Reading the interface of a minibinder against diadenylate cyclase

The target was diadenylate cyclase from Hyphomicrobiales.

Target sequence: MQIESLRELLEDVRRGAGRSFSGIGVLVSNNPSGLPIVPLRPLAATPTFGSTHEMLIAISDKAHELHDGFHIVTSDLRIVRFSQYFSPSIVPGLKADPARRGGGRYMAAMFGSTLQDVVASGVASVDYGVAVFEGGREVAAT

Starting minibinder: LRRFIAAFREYGREIPEVREDTLEFAKGNIMFQSARVISSEETLREVRRILSRLVSAFKNEGEDFDTVLDNIQAELEEVYRAYEAAEAAAQ

Computed backbone of the complex, before any changes:
């Protein structure tokens, strides 16, 4: 899994999203069944066509029922879960960057990136752009 | 519940600048944990309503961080207690 591929995906989504973009969270995992997740909208219809970034753009509108929570992709960036309530534990010693003002999604991505079955995590927001994490650390853009 | 509140309190003490973010994170974390032990949709909706109101008191009304956490603990402990009593009465 290339961290830059996740960053590029999130940049594409942020760039392509409309005026009602609420932000997005993505987890990269090849074994999502063990993660601390629960579907936010278990009865919602999910997109079945388009590329990963096109599907994520389509659901990222604040009015769309699948817009919140975390979406889970495999290492090849295929979506396997939509709109998951993701609840990692706080990891003592990890310091959230106050300048990001990323909210709960940012913190969940940061703490969640320490989980064994999370290869990487990322968030995109209108306010701060894109942040990608691996092993509890935000990875700087290259 | 009490251990989760203690962890959130300590994190917000160490990094005061992210207290709002910490409360937003806590809301999701507590909802997840409540859903594991509460099967009643009505009760889970009440838990969500309480959390949303108390986090908003911090964000929009200037309520104190420690007071918000204390209120979350107290109000949710009452909800959990009432739920457990109702479940026991149904035995």
């Amino acid at each position: 899994m290339q961290i830059e591929s996740l960053r590029e995906l999130l940049e594409d989504v942020r760039r392509g999203a409309g005026r009602s973009f609420s932000g997005i969270g993505v987890l990269v995992s090849n074994n999502p069944s063990g993660l601390p997740i629960v579907p936010l909208r278990p009865l919602a219809a999910t997109p079945t066509f388009g590329s990963t970034h096109e599907m994520l753009i389509a659901i990222s509108d604040k009015a769309h029922e699948l817009h919140d929570g975390f979406h889970i992709v495999t290492s090849d960036l295929r979506i396997v879960r939509f709109s998951q309530y993701f609840s990692p534990s706080i990891v003592p010693g990890l310091k959230a960057d106050p300048a990001r003002r990323g909210g709960g999604r940012y913190m969940a991505a940061m703490f969640g990136s320490t989980l064994q079955d999370v290869v990487a995590s990322g968030v995109a927001s209108v306010d701060y752009g894109v942040a990608v994490f691996e092993g509890g650390r935000e990875v700087a853009a290259t | 519940l009490r251990r989760f509140i203690a962890a959130f309190r300590e994190y917000g003490r160490e990094i005061p600048e992210v207290r709002e973010d910490t409360l937003e994170f806590a809301k999701g974390n507590i909802m997840f944990q409540s859903a594991r032990v509460i099967s009643s949709e009505e009760t889970l909706r009440e838990v969500r309503r309480i959390l949303s109101r108390l986090v908003s008191a911090f964000k929009n009304e200037g309520e104190d961080f420690d007071t918000v956490l204390d209120n979350i603990q107290a109000e949710l402990e009452e909800v959990y207690r009432a739920y457990e009593a109702a479940e026991a009465a149904a035995q």

All structures and outcomes described here were computed, not measured.

The first variant carried two binder mutations, p.Ala7Tyr and p.Ile15Tyr, under which predicted affinity held steady. In the first helix, Tyr7 only grazed the target's Ile90, as alanine had. In the following loop, Tyr15 took over isoleucine's contact with target Lys95. The binder's Glu17 gained a salt bridge to that lysine, while its Arg48 came near the like-charged target Arg41, and these effects may have offset each other. The starting design remained the current lead.

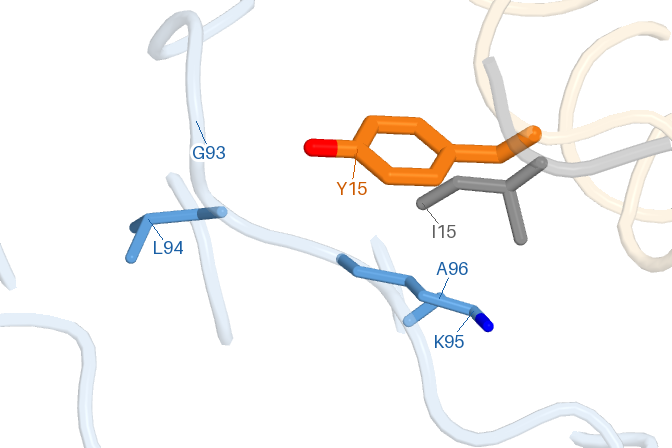
The p.Ile15Tyr site beside target Leu94, Lys95 and Ala96, with the old side chain in gray, the new one in orange and target residues in blue. Only one of the repeated predictions is pictured each time, with dashes for its possible hydrogen bonds; the description keeps to bonds found in a majority of the models.

Between the current lead and a variant with p.Val18His and p.Glu24Asn, the better predicted binder was the current lead. The binder's loop residue Val18 had rested against target Ala96 and Pro98, whereas Glu24, in its second helix, had hardly reached target Gly104. The variant could not be placed reliably on the target. A larger, polar histidine may have suited that nonpolar patch poorly, although neither mutation was tested alone.

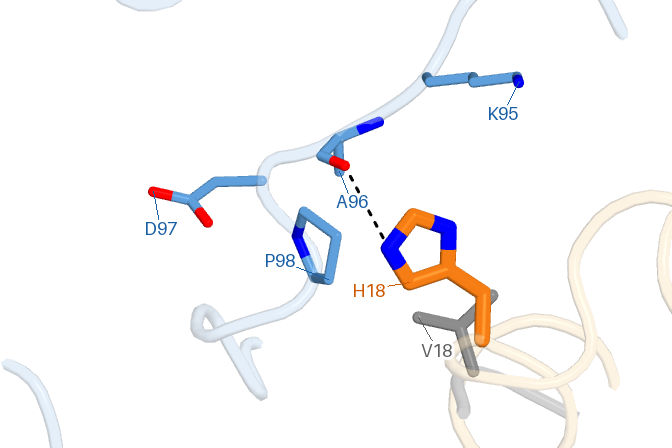
The p.Val18His site with target Lys95, Ala96, Asp97 and Pro98.

Next came p.Tyr11Val, and the resulting design was predicted to bind more loosely than the current lead. From the first helix, Tyr11 had lain against target Ile90, Leu94, Met107 and Phe111 and hydrogen bonded to the backbone of Leu94 and Ala96. With valine, no dependable binding arrangement emerged. Valine is hydrophobic too, but it probably lacked the reach to fill this site, and it has no hydroxyl to offer the backbone.

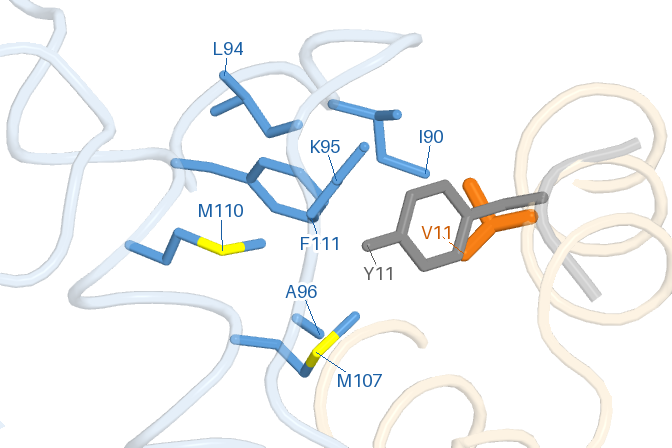
The p.Tyr11Val site among target Ile90, Leu94, Ala96, Met107 and Phe111.

The model suggested that p.Gly28Leu left affinity where it was. In the second helix, Gly28 had made only glancing contact with target Tyr85 and Ser87, and leucine settled against target Gly104. There was apparently room for a side chain here but little reward for adding one, and the mutation was not kept.

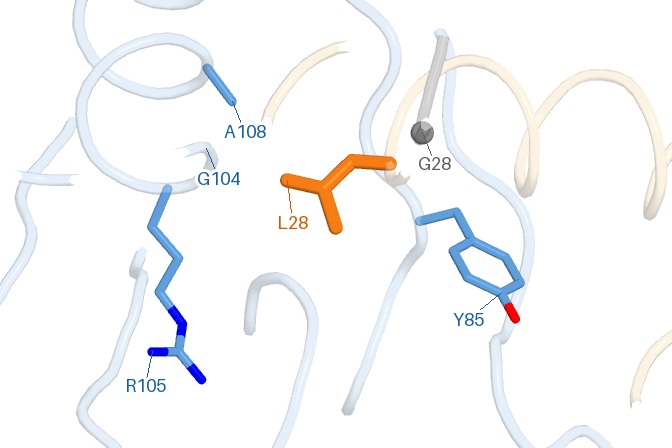
The p.Gly28Leu site with target Tyr85, Gly104, Arg105 and Ala108.

Under p.Phe8Arg, predicted affinity fell sharply. Phe8, in the first helix, had made a hydrophobic contact with target Ile90, and the arginine variant had no trustworthy position on the target. A likely reason is that a charged group is costly to shield from water, and an isoleucine offers it nothing to pair with.

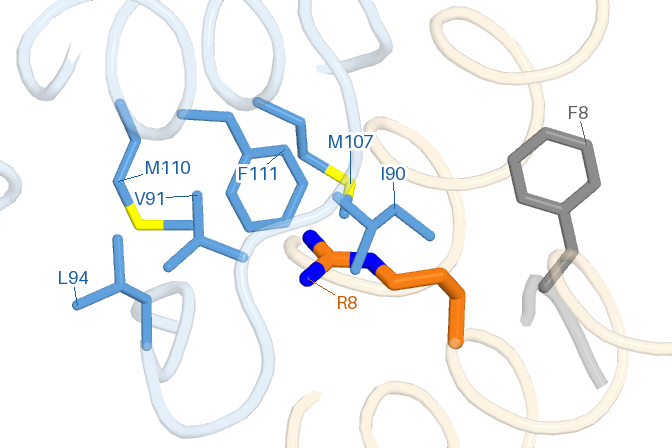
The p.Phe8Arg variant laid onto the earlier design's pose, near target Ile90, Val91, Leu94 and Phe111.

Of the current lead and a variant combining p.Thr22Tyr and p.Asn29Ser, both in the second helix, neither was the better predicted binder. Thr22 had just brushed target Met107, while tyrosine leaned on both Met107 and Ile90. Ser29 traded asparagine's hydrogen bond to the backbone of target Pro88 for one to Ser87. Meanwhile the binder's Phe25 lost contact with target Ile90, and its Arg48 approached target Arg41. Contacts seemed to have been redistributed with no net gain, and the current lead stayed.

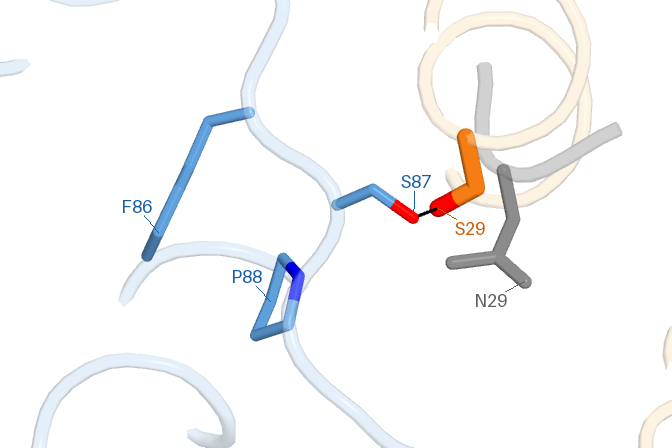
The p.Asn29Ser site beside target Phe86, Ser87 and Pro88.

The next pair was p.Phe8Asp and p.Glu24Trp, which gave a far looser predicted binder than the current lead. No reliable complex was found. Aspartate removed the ring that had met target Ile90, and tryptophan added bulk where Glu24 had skimmed target Gly104. Either could have hurt, but together with the arginine result, this suggested that binder position 8 needed a nonpolar side chain and took poorly to either charge.

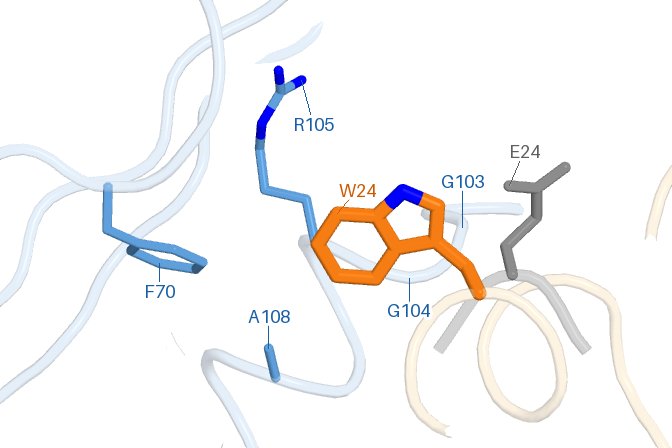
The p.Glu24Trp site, with the variant laid onto the earlier design's pose, near target Phe70, Gly103, Gly104 and Arg105.

The model suggested that p.Ala7Phe with p.Asp21Tyr left affinity much lower than before. In the second helix, Asp21 had fitted against target Gly103 and Met107 and hydrogen bonded to the Gly103 backbone, while the binder's Ala7 had scarcely met target Ile90. The variant's placement was too uncertain to show new contacts. Since position 7 had already accepted an aromatic ring, crowding by Tyr21 was the likelier cause.

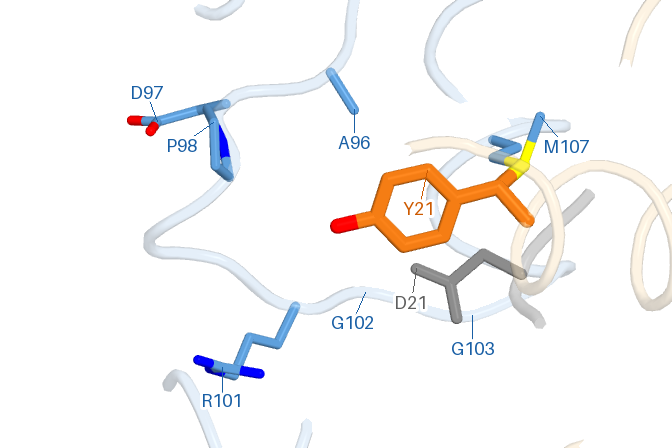
The p.Asp21Tyr site with target Pro98, Arg101, Gly103 and Met107.

Under p.Tyr11Met and p.Met31Val, predicted affinity went down. Met31, in the second helix, had held no consistent contact with the target, so suspicion fell mainly on the loss of Tyr11. As with valine at that position, the model gave no convincing complex. Methionine is longer than valine, but it too lacks the ring and hydroxyl that let tyrosine combine packing with hydrogen bonding.

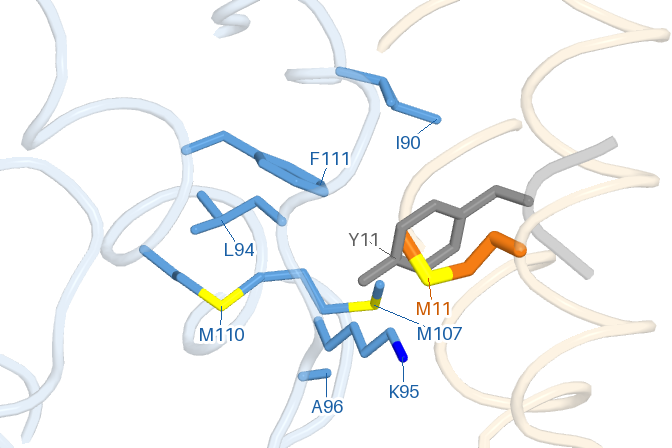
The p.Tyr11Met site among target Ile90, Leu94, Ala96, Met107 and Phe111.

When a variant with p.Asn29Tyr and p.Phe32Trp was set against the current lead, neither was predicted to bind better. Tyr29 lay against target Ser87 and Pro88 but gave up the hydrogen bond to the Pro88 backbone. Further along the second helix, Phe32 had contacted target Pro36, Ile37, Val38 and Ser87, and tryptophan exchanged Ile37 for Tyr85. The binder's Glu24 also reached target Gly103. One large ring appeared to serve much like another, and neither mutation was retained.

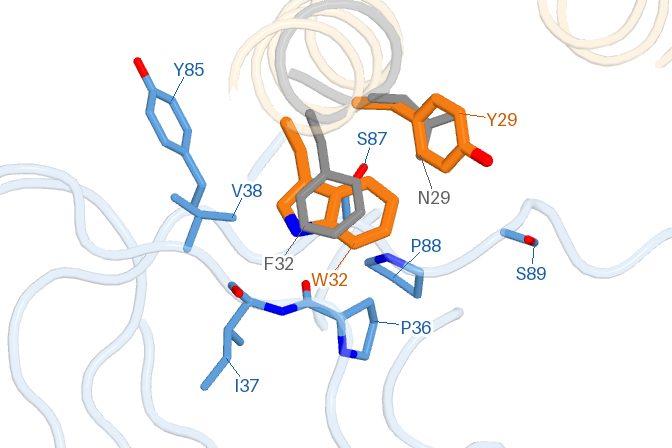
The p.Phe32Trp and p.Asn29Tyr sites with target Pro36, Ile37, Val38, Tyr85, Ser87 and Pro88.

Then p.Phe32Gly was evaluated alone, and the result was a far tighter predicted binder than the current lead. Glycine gave up the ring's packing and only grazed target Val38, Tyr85 and Ser87. Its neighbors gained, however: binder Asn29 now pressed against target Ser87, and binder Ala35 against target Val38 and Tyr85. A bulky residue at position 32, whether phenylalanine or tryptophan, may have propped the helix away from the target's strands. A side chain can make many contacts and still be in the way. This variant became the current lead.

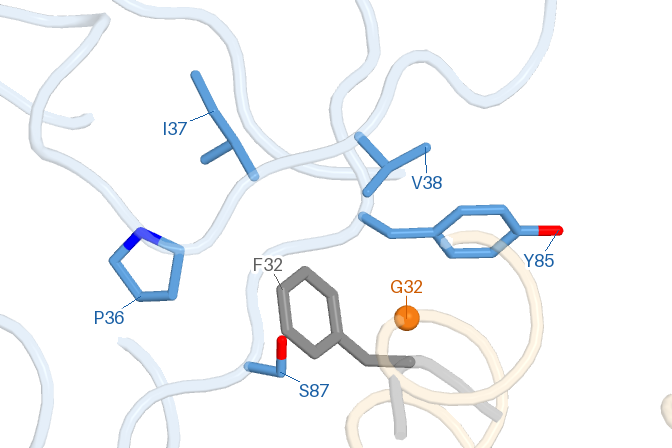
The p.Phe32Gly site with target Pro36, Ile37, Val38, Tyr85 and Ser87.

The model suggested that adding p.Ala35Trp to this new lead lowered affinity. Tryptophan touched the same target residues as alanine, Val38 and Tyr85, so the contacts alone did not explain the drop. Bulk may again have hindered the second helix's approach. Alanine was kept.

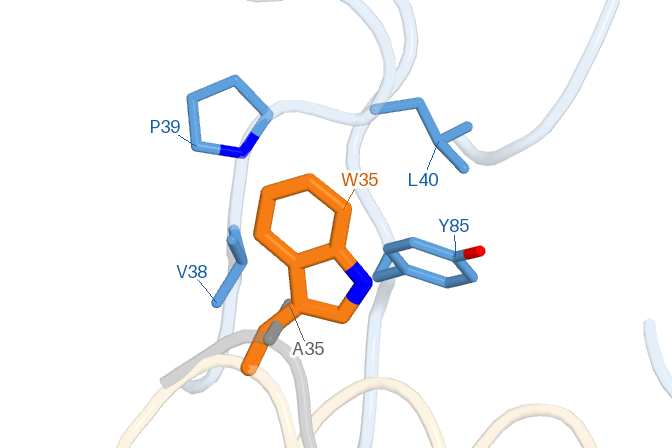
The p.Ala35Trp site with target Val38, Pro39, Leu40 and Tyr85.

Under p.Ile15Asn and p.Gln33Arg, predicted affinity went up. In the loop, Asn15 replaced isoleucine's packing against target Lys95 with a hydrogen bond. In the second helix, Arg33 kept glutamine's contact with target Ser87 and added a hydrogen bond to its backbone. Elsewhere, binder Tyr11 gained contact with target Pro92 but lost its bond to Ala96, binder Glu24 met target Gly103, and binder Ala35 slipped off target Val38. Both new side chains plausibly suited their polar partners, but their contributions could not be separated. The pair joined Gly32 in the current lead.

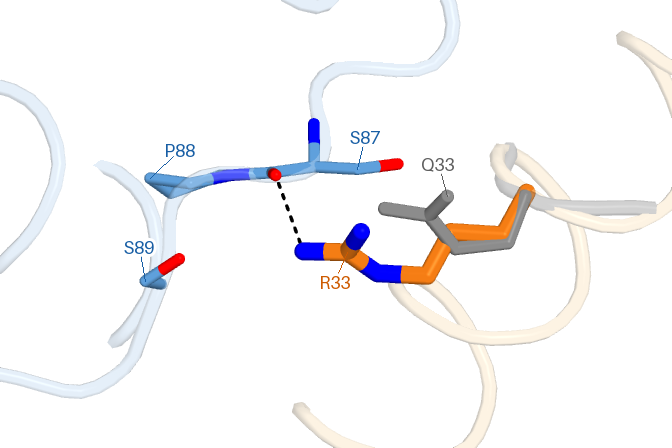
The p.Gln33Arg site beside target Ser87, Pro88 and Ser89.

Of the current lead and its p.Arg48Met variant, neither came out ahead in predicted binding. Arg48, in the third helix, had hydrogen bonded to target Tyr85, which methionine hardly touched. Binder Tyr11 regained its bond to target Ala96, while binder Glu24 lost contact with target Gly103. The bond to Tyr85 appeared dispensable, but with nothing gained overall, arginine stayed.

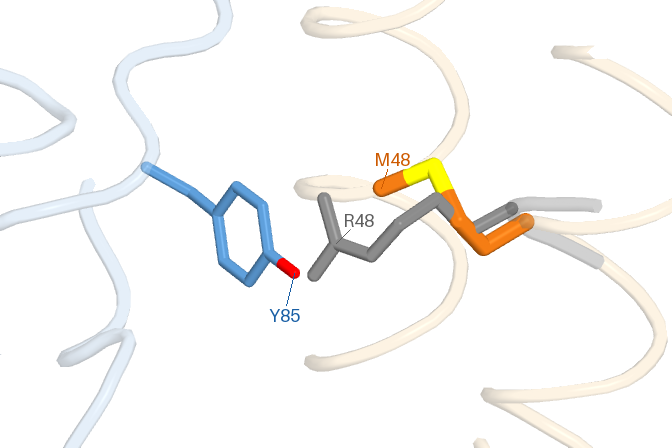
The p.Arg48Met site beside target Tyr85.

Another variant paired p.Asp21Ser with p.Val55Ile, and it was predicted to bind about as tightly as the current lead. Ser21 preserved the hydrogen bond to the target's Gly103 backbone and the contacts with Gly103 and Met107, though not with Arg101. Position 55, in the third helix, had no lasting target contact either way. Binder Tyr11 traded target Pro92 for the Ala96 bond, binder Glu24 left target Gly103, and the backbone of binder Asn29 lost a bond to target Ser87. A small polar residue seemed sufficient at position 21, even without a charge. The current lead was unchanged.

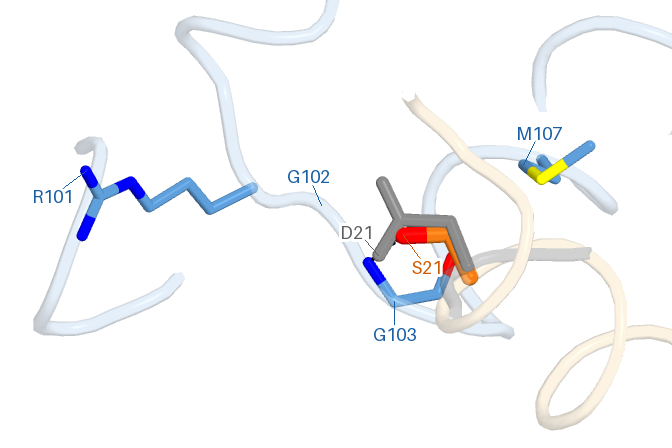
The p.Asp21Ser site with target Arg101, Gly102, Gly103 and Met107.

The model suggested that p.Phe25Thr with p.Asn29Tyr left affinity far lower than before. From the second helix, Phe25 had spanned target Pro88, Ile90, Met107, Ala108 and Phe111, of which threonine reached only Met107. Tyr29 lay against target Ser87 and Pro88, keeping the hydrogen bond to Pro88 but not the one to Ser87. Binder Arg33 also lost its hold on target Ser87, as did binder Glu24 on target Gly103. Tyr29 had been tolerated earlier, albeit in a different setting, so the loss of the Phe25 ring was probably the main cause.

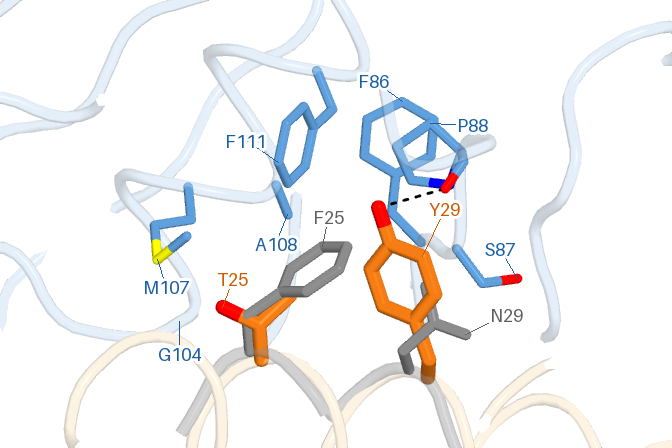
The p.Phe25Thr and p.Asn29Tyr sites with target Ser87, Pro88, Met107, Ala108 and Phe111.

The best design overall carried p.Ile15Asn, p.Phe32Gly and p.Gln33Arg. It ranked far above the starting design, and its interface was predicted with confidence.

Final sequence: LRRFIAAFREYGRENPEVREDTLEFAKGNIMGRSARVISSEETLREVRRILSRLVSAFKNEGEDFDTVLDNIQAELEEVYRAYEAAEAAAQ

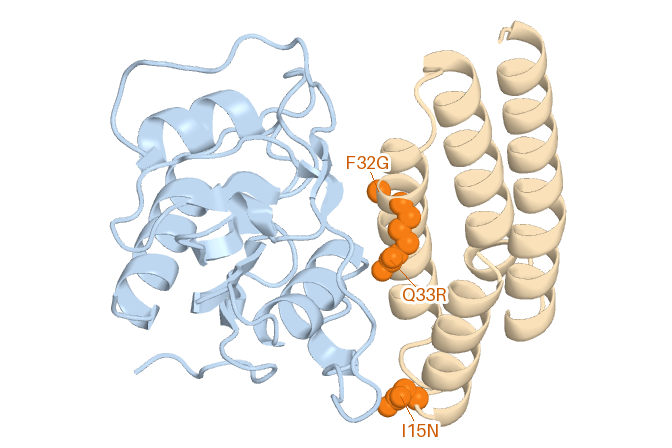
The whole final complex, with the target in pale blue, the binder in pale orange and the side chains that differ from the start as orange spheres.

Against this target, the predictions favored aromatic residues at binder positions 8, 11 and 25, which together covered the hydrophobic surface around target Ile90, Met107 and Phe111, with Tyr11 also bonding to the target's backbone. They favored very little bulk facing target Val38 and Tyr85, with glycine at binder position 32 and alanine over tryptophan at 35. On the less certain evidence of paired mutations, they favored a compact nonpolar residue at binder position 18, a small hydrogen-bonding one at 21, and asparagine at 15 together with arginine at 33.

Binder positions 28, 29 and 48 appeared more forgiving. The changes to avoid, as modelled, were a charge at position 8, loss of the ring at 11 or probably 25, and large rings at 32, 35 and probably 21.